User: The target is an SH3b domain-containing protein from Solimonas: MKRILWAAVLAGLVLPAQARLPVMIVAPPVVAPPPALMPGPAKTRQATVLRARPQHQSTVEGPVPAGAGLKLQVRQSNRDGAWWYTEYQHYSGWVQESALSQ

The starting design is a 71-residue minibinder: MFDGVRPYMNDEEWAAFQAEARKLRARLLKRIPPGASPEERARLEQEIDEELQEEMIERVLKRMRERKRAA

A model of the two together, with the target as the first chain:
Amino acid sequence: MKRILWAAVLAGLVLPAQARLPVMIVAPPVVAPPPALMPGPAKTRQATVLRARPQHQSTVEGPVPAGAGLKLQVRQSNRDGAWWYTEYQHYSGWVQESALSQ
Amino acid sequence: MFDGVRPYMNDEEWAAFQAEARKLRARLLKRIPPGASPEERARLEQEIDEELQEEMIERVLKRMRERKRAA
């Protein structure tokens, strides 16, 4: 007969202490976002390709070796990710941002 | 949407570019059926804006390549 009274009150009265207990989880690490790439000098982290359009299935204009220096000109993002327009040797095209570092 | 291409244009070219983008967007928006739901319209507008972005950026890049060749 007194279950509602005590269960609700006891749950409420214990909540202050229990509310503090849930915060015993380790604070999540604060991860700063990596700096965004900017127009200008960059290098490939791995061998990649320049593409005619900023899309995974677009025609390959030519290869770019790992560690190649590129000058990033224009950024475009879409459903296939982030892309940079650049030039290498005699060809130009779009390289995936994920393949680059500054 | 077009902040990345601003440095490649003077003020007059930028104004013309924005006018052309608005005209192209208006034309592309005609593809949306008049009875489209709000959710369908939002999805179609996103697809249109991606197409618009790609086309307008390509026009800038083409002009840059042509100027390089002419110089």
């Amino acid at each position: 007969m007194k279950r509602i009274l005590w269960a609700a009150v006891l749950a409420g009265l214990v909540l202050p202490a229990q509310a503090r207990l849930p915060v015993m989880i380790v604070a999540p690490p604060v991860v700063a976002p990596p700096p965004a790439l900017m127009p200008g000098p960059a290098k490939t982290r791995q061998a990649t390709v320049l593409r005619a359009r900023p899309q995974h299935q677009s025609t390959v204009e030519g290869p770019v070796p790992a560690g190649a220096g590129l000058k990033l000109q224009v950024r475009q993002s879409n459903r296939d990710g982030a892309w940079w327009y650049t030039e290498y040797q005699h060809y130009s095209g779009w390289v995936q941002e994920s393949a680059l570092s500054q | 949407m077009f902040d990345g291409v601003r440095p490649y244009m003077n003020d007059e070219e930028w104004a013309a570019f924005q006018a052309e983008a608005r005209k192209l967007r208006a034309r592309l928006l005609k593809r949306i059926p008049p009875g489209a739901s709000p959710e369908e319209r939002a999805r179609l507008e996103q697809e249109i804006d991606e197409e618009l972005q790609e086309e307008m950026i390509e026009r800038v890049l083409k002009r840059m390549r042509e100027r390089k060749r002419a110089a």

Where do they meet?

Advisor: All structures and binding outcomes here are computed predictions, with nothing measured in an assay. The target's site comprises strand residues Q73 to S77, Y85, E87 and W94, plus loop residues R53, P54, Q55, N78 and R79. The binder covers it with an N-terminal loop and helix 2, placing hydrophobic side chains in the middle and charged ones at either end.

User: The first step is I57V. The binder's I57, in helix 2, rests against the target's V74, Q76 and W94. Is the swap an upgrade for binding?

Advisor: Yes, it's a predicted upgrade. V57 touches only W94, and the binder's E54 gains contact with the target's P54. The smaller side chain may let the helix settle more comfortably. This variant becomes the parent sequence, the best so far and the base for further swaps.

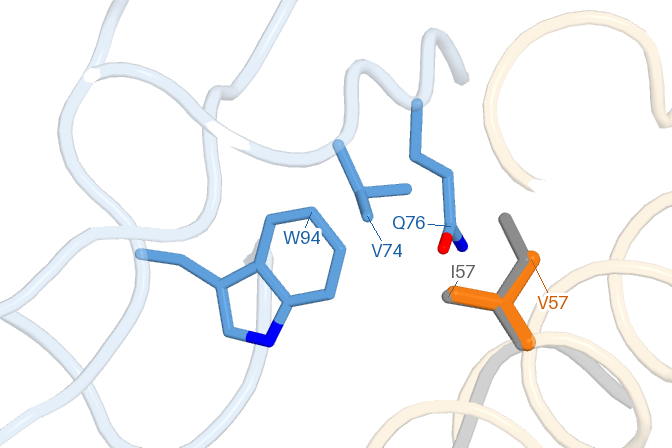
I57V near the target's V74, Q76 and W94, with the old side chain gray, the new one orange and target residues blue. The close-ups each come from a single predicted structure, whose polar contacts are dashed; the text goes by what most predictions agree on, which may be fewer bonds.

User: Which direction does binding move with E51L and L61H? In helix 2, E51 has no lasting contact, while L61 lies against the target's Y85 and W94.

Advisor: Sharply downward, in the prediction. The binder has no reliable placement. A polar histidine may suit that aromatic patch poorly, though either swap could be responsible.

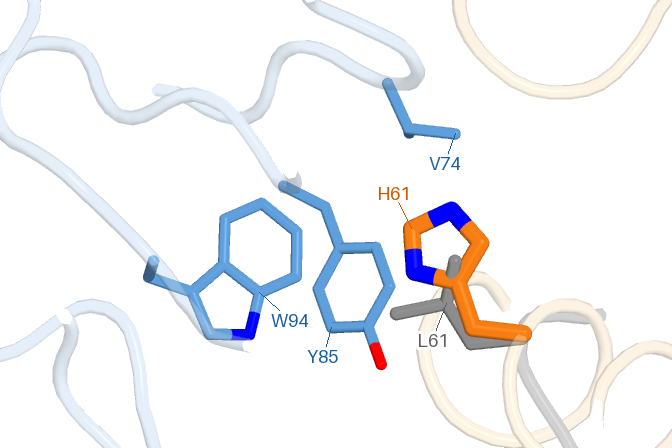
L61H beside the target's V74, Y85 and W94.

User: Next come E51R and R65H, both in helix 2. E51 has no regular partner, and R65 hydrogen-bonds to the target's Y85. Is this variant a weaker or stronger partner?

Advisor: Much weaker, the prediction says. The binder shifts, H65 holds no steady contact, R51 just grazes the target's L10, and the contact with the target's P54 disappears. Histidine may be too short to reach Y85, but the charge reversal could also matter.

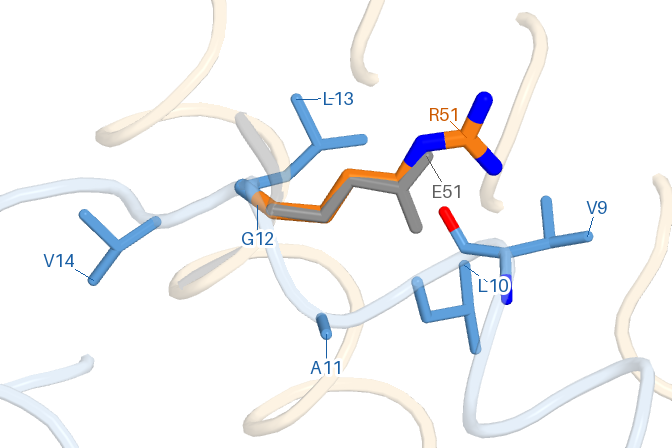
E51R with the target's V9 to V14.

User: Do R43S and E51F strengthen binding? Neither helix 2 residue consistently touches the target.

Advisor: No, predicted binding gets weaker. The pose moves, S43 remains unengaged, and F51 merely brushes the target's L5. The contacts don't explain the decline.

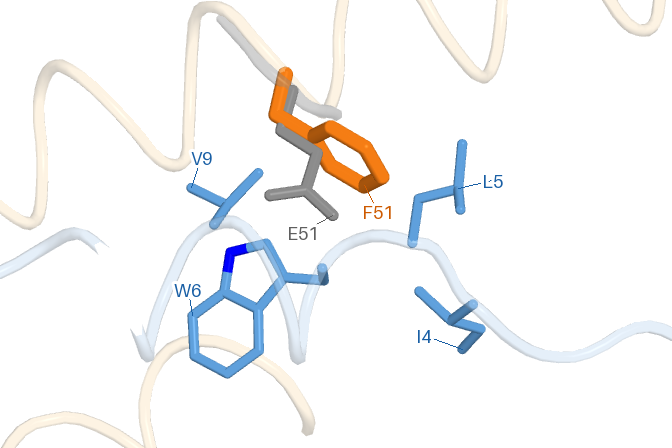
E51F near the target's I4, L5, W6 and V9.

User: Is E51L with L61K an upgrade over the parent sequence? E51 is unpartnered, and L61 sits against the target's Y85 and W94.

Advisor: No, it's a large predicted downgrade, with no dependable pose. Burying lysine's charge in a hydrophobic patch is probably costly, although this step can't separate that from E51L.

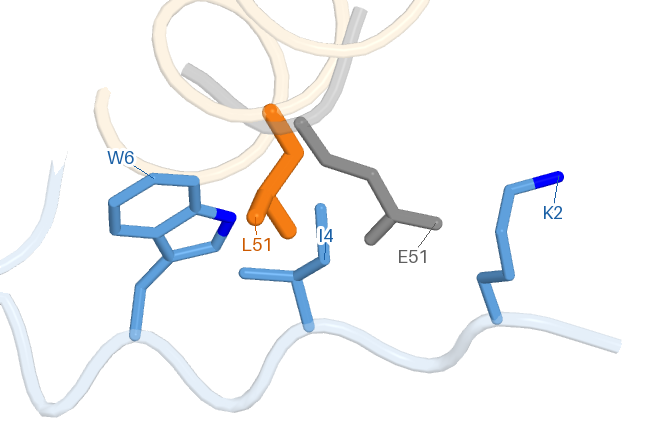
E51L with the target's K2, I4 and W6.

User: Where does binding go with E55S and K68T in helix 2? E55 makes no stable contact, and K68 forms a salt bridge with the target's E87.

Advisor: Downward, as modelled. The binder changes position, and neither new residue engages the target. Short, neutral threonine cannot replace the salt bridge, a plausible cause, though E55S may contribute.

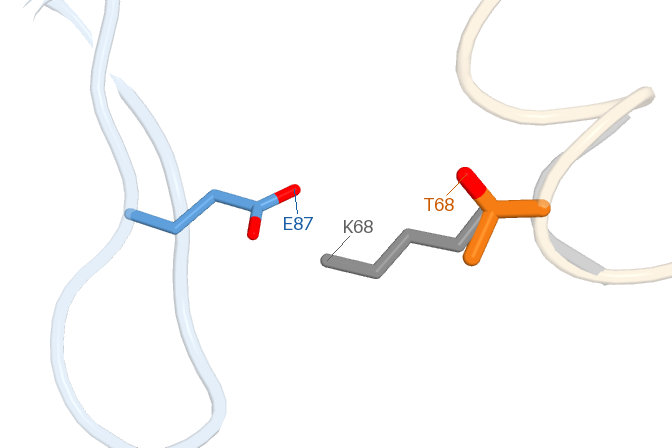
K68T and the target's E87.

User: Consider R65Y with K68Y. The binder's R65 hydrogen-bonds to the target's Y85, and K68 pairs with its E87. Weaker or stronger?

Advisor: Far weaker, it appears from the prediction, which yields no trustworthy pose. This end of the helix may need flexible, positive side chains instead of rings, but the individual effects are unknown.

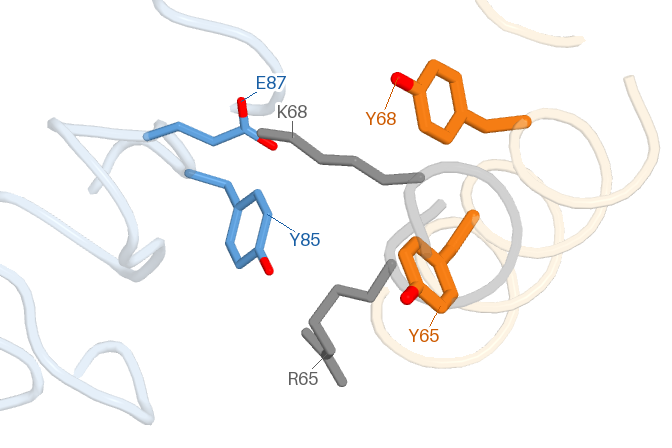
R65Y and K68Y opposite the target's Y85 and E87.

User: Do E47D and E54D strengthen binding? In helix 2, E47 lacks a steady partner. E54 forms a salt bridge with the target's R53, touches its P54 and hydrogen-bonds to its Q55.

Advisor: Yes, they strengthen predicted binding. D47 forms a salt bridge with the target's R79, and D54 trades the old contacts for a hydrogen bond to the target's Q76. The binder's E50 now also leans on R79, while its V5 leaves the target's V74. The shorter acids may line up better with this surface, though neither earns the credit alone. Both join the parent sequence.

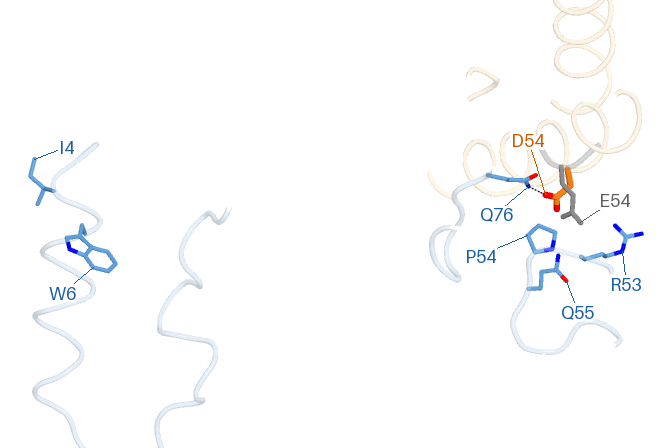
E54D among the target's R53, P54, Q55 and Q76.

User: The binder's E50, in helix 2, lies along the target's R79 and forms a salt bridge with it. Is E50S an upgrade?

Advisor: No, it's predicted to be a sideways move. S50 keeps no regular contact, so that bridge seems dispensable, perhaps because the binder's D47 can still pair with R79. The parent sequence keeps E50.

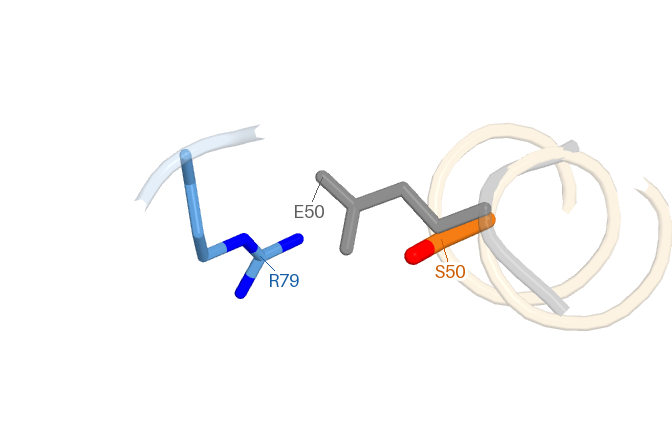
E50S next to the target's R79.

User: And E50K, replacing that same partner of the target's R79? Which way does binding move?

Advisor: Steeply downward, by prediction. K50 rests against the target's Q55 instead. Since serine is tolerated, the likely problem is placing a positive charge near R79, more than losing the acid.

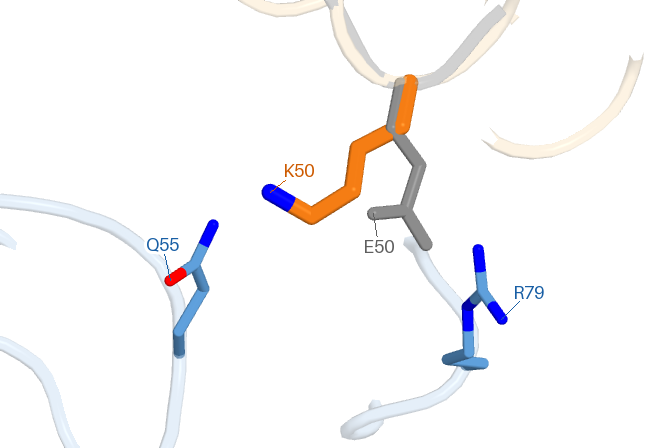
E50K with the target's Q55 and R79.

User: Now Y8L and K68R. The binder's loop residue Y8 contacts the target's Q73 and V74 and hydrogen-bonds to the Q73 backbone, while K68 bridges to the target's E87. Is the variant weaker or stronger?

Advisor: Weaker, the prediction suggests. L8 only skims V74, whereas R68 preserves the salt bridge. The binder's Q53 gains a hydrogen bond to the target's S77 backbone, and its M64 meets the target's Y85. Losing tyrosine's ring and hydroxyl is the likelier cause, though neither swap is isolated.

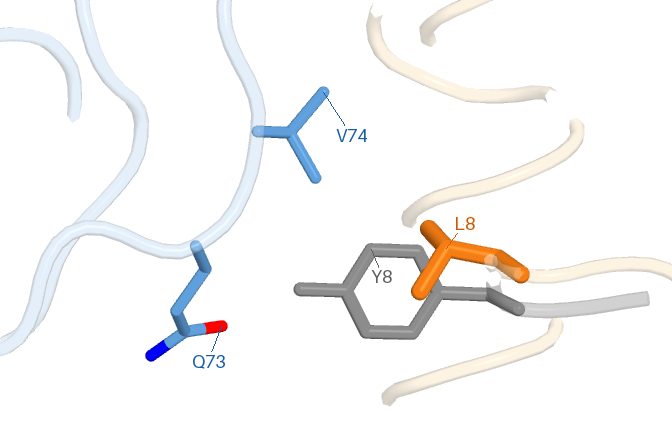
Y8L beside the target's Q73 and V74.

User: The binder's Q53, in helix 2, sits against the target's Q76. Does Q53Y strengthen binding?

Advisor: No, predicted binding gets much weaker, and the binder finds no convincing position. A rigid ring may not fit against this strand as glutamine does.

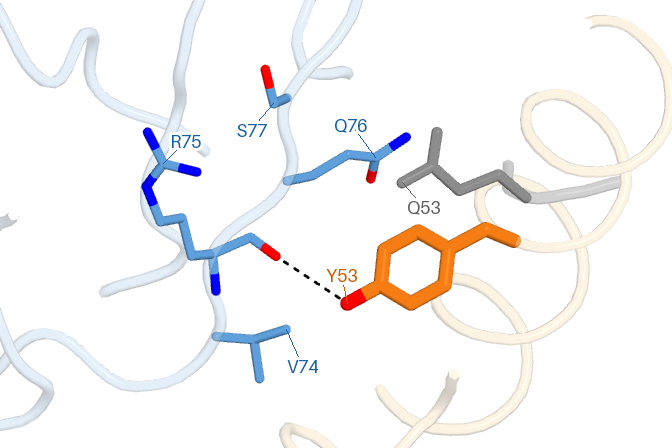
Q53Y alongside the target's V74, R75, Q76 and S77.

User: Is L61K alone an upgrade? In the current parent sequence, L61 nestles against the target's V74, Y85 and W94.

Advisor: No, it's a major predicted downgrade, again without a reliable pose. The lysine is therefore sufficient to do the damage without E51L. Together with the histidine variant, this suggests the patch needs a nonpolar partner.

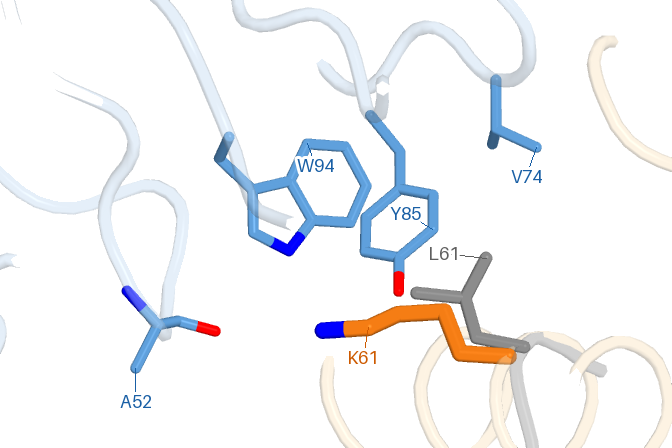
L61K amid the target's A52, V74, Y85 and W94.

User: Which direction does binding move with Q53S, changing the binder residue that rests on the target's Q76?

Advisor: A long way downward, as computed, even though S53 hydrogen-bonds to Q76. With both serine and tyrosine faring badly, the position probably depends on glutamine's particular reach and shape.

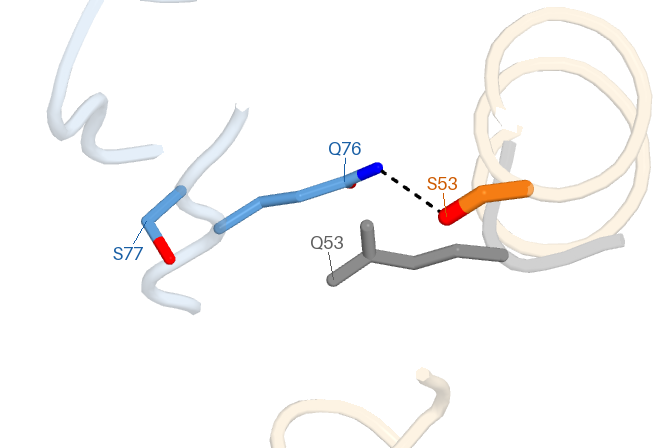
Q53S near the target's Q76 and S77.

User: G4, in the binder's loop, has only glancing contact with the target's Q73, V74 and R75. Is the G4S variant a weaker or stronger partner?

Advisor: Stronger, it appears from the prediction. S4 fits against V74 and R75 and hydrogen-bonds to the R75 backbone. The binder's V5 returns to V74, and its Q53 hydrogen-bonds to the target's S77 backbone. Serine may fill a small gap and steady the loop. The parent sequence takes on G4S.

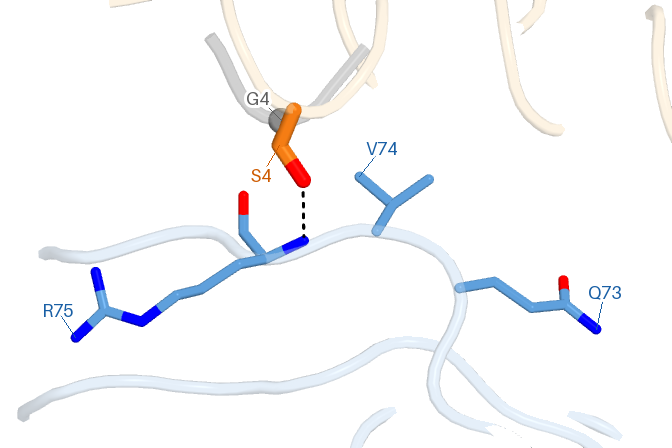
G4S beside the target's Q73, V74 and R75.

User: Does S4W strengthen binding? It replaces the serine that touches the target's V74 and R75 and bonds to the R75 backbone.

Advisor: No, binding is predicted to get far weaker, with no credible pose. Glycine and serine both fit here, so tryptophan is probably too bulky.

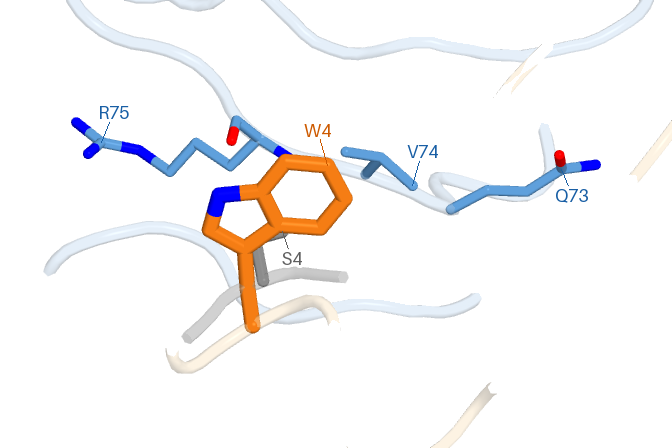
S4W with the target's Q73, V74 and R75.

User: Which design is best overall?

Advisor: The one carrying G4S, E47D, E54D and I57V. Its predicted binding is far better than the starting design's, and its interface is modelled with confidence: MFDSVRPYMNDEEWAAFQAEARKLRARLLKRIPPGASPEERARLEQDIDEELQDEMVERVLKRMRERKRAA

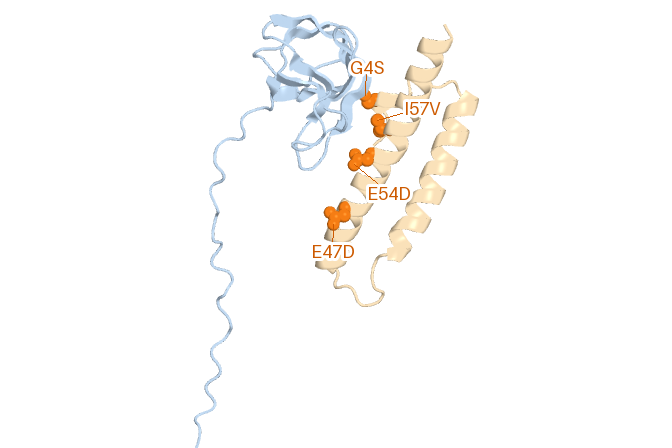
The final complex, with the target pale blue, the binder pale orange and side chains that differ from the start as orange spheres.

User: What does this target want from a binder?

Advisor: The predictions favor a hydrophobic center, with leucine at binder position 61 against the target's V74, Y85 and W94, and valine over isoleucine at 57. Along the target's Q73 to S77 strand, they favor a small hydrogen-bonding serine at binder position 4 and glutamine at 53. The binder's V5 and Y8 also lie along this strand, with less direct evidence for their importance.

At the edges, the predictions favor aspartates at binder positions 47 and 54, tested only together, facing the target's R79 and Q76. Position 50 tolerates glutamate or serine. Long, positive side chains at 65 and 68 appear to suit the target's Y85 and E87, though that evidence also comes from paired swaps.

They argue against lysine at 50 or 61, tryptophan at 4, and serine or tyrosine at 53. Every variant that replaces the binder's E51 also fares worse, but always alongside another swap, so its role remains unresolved.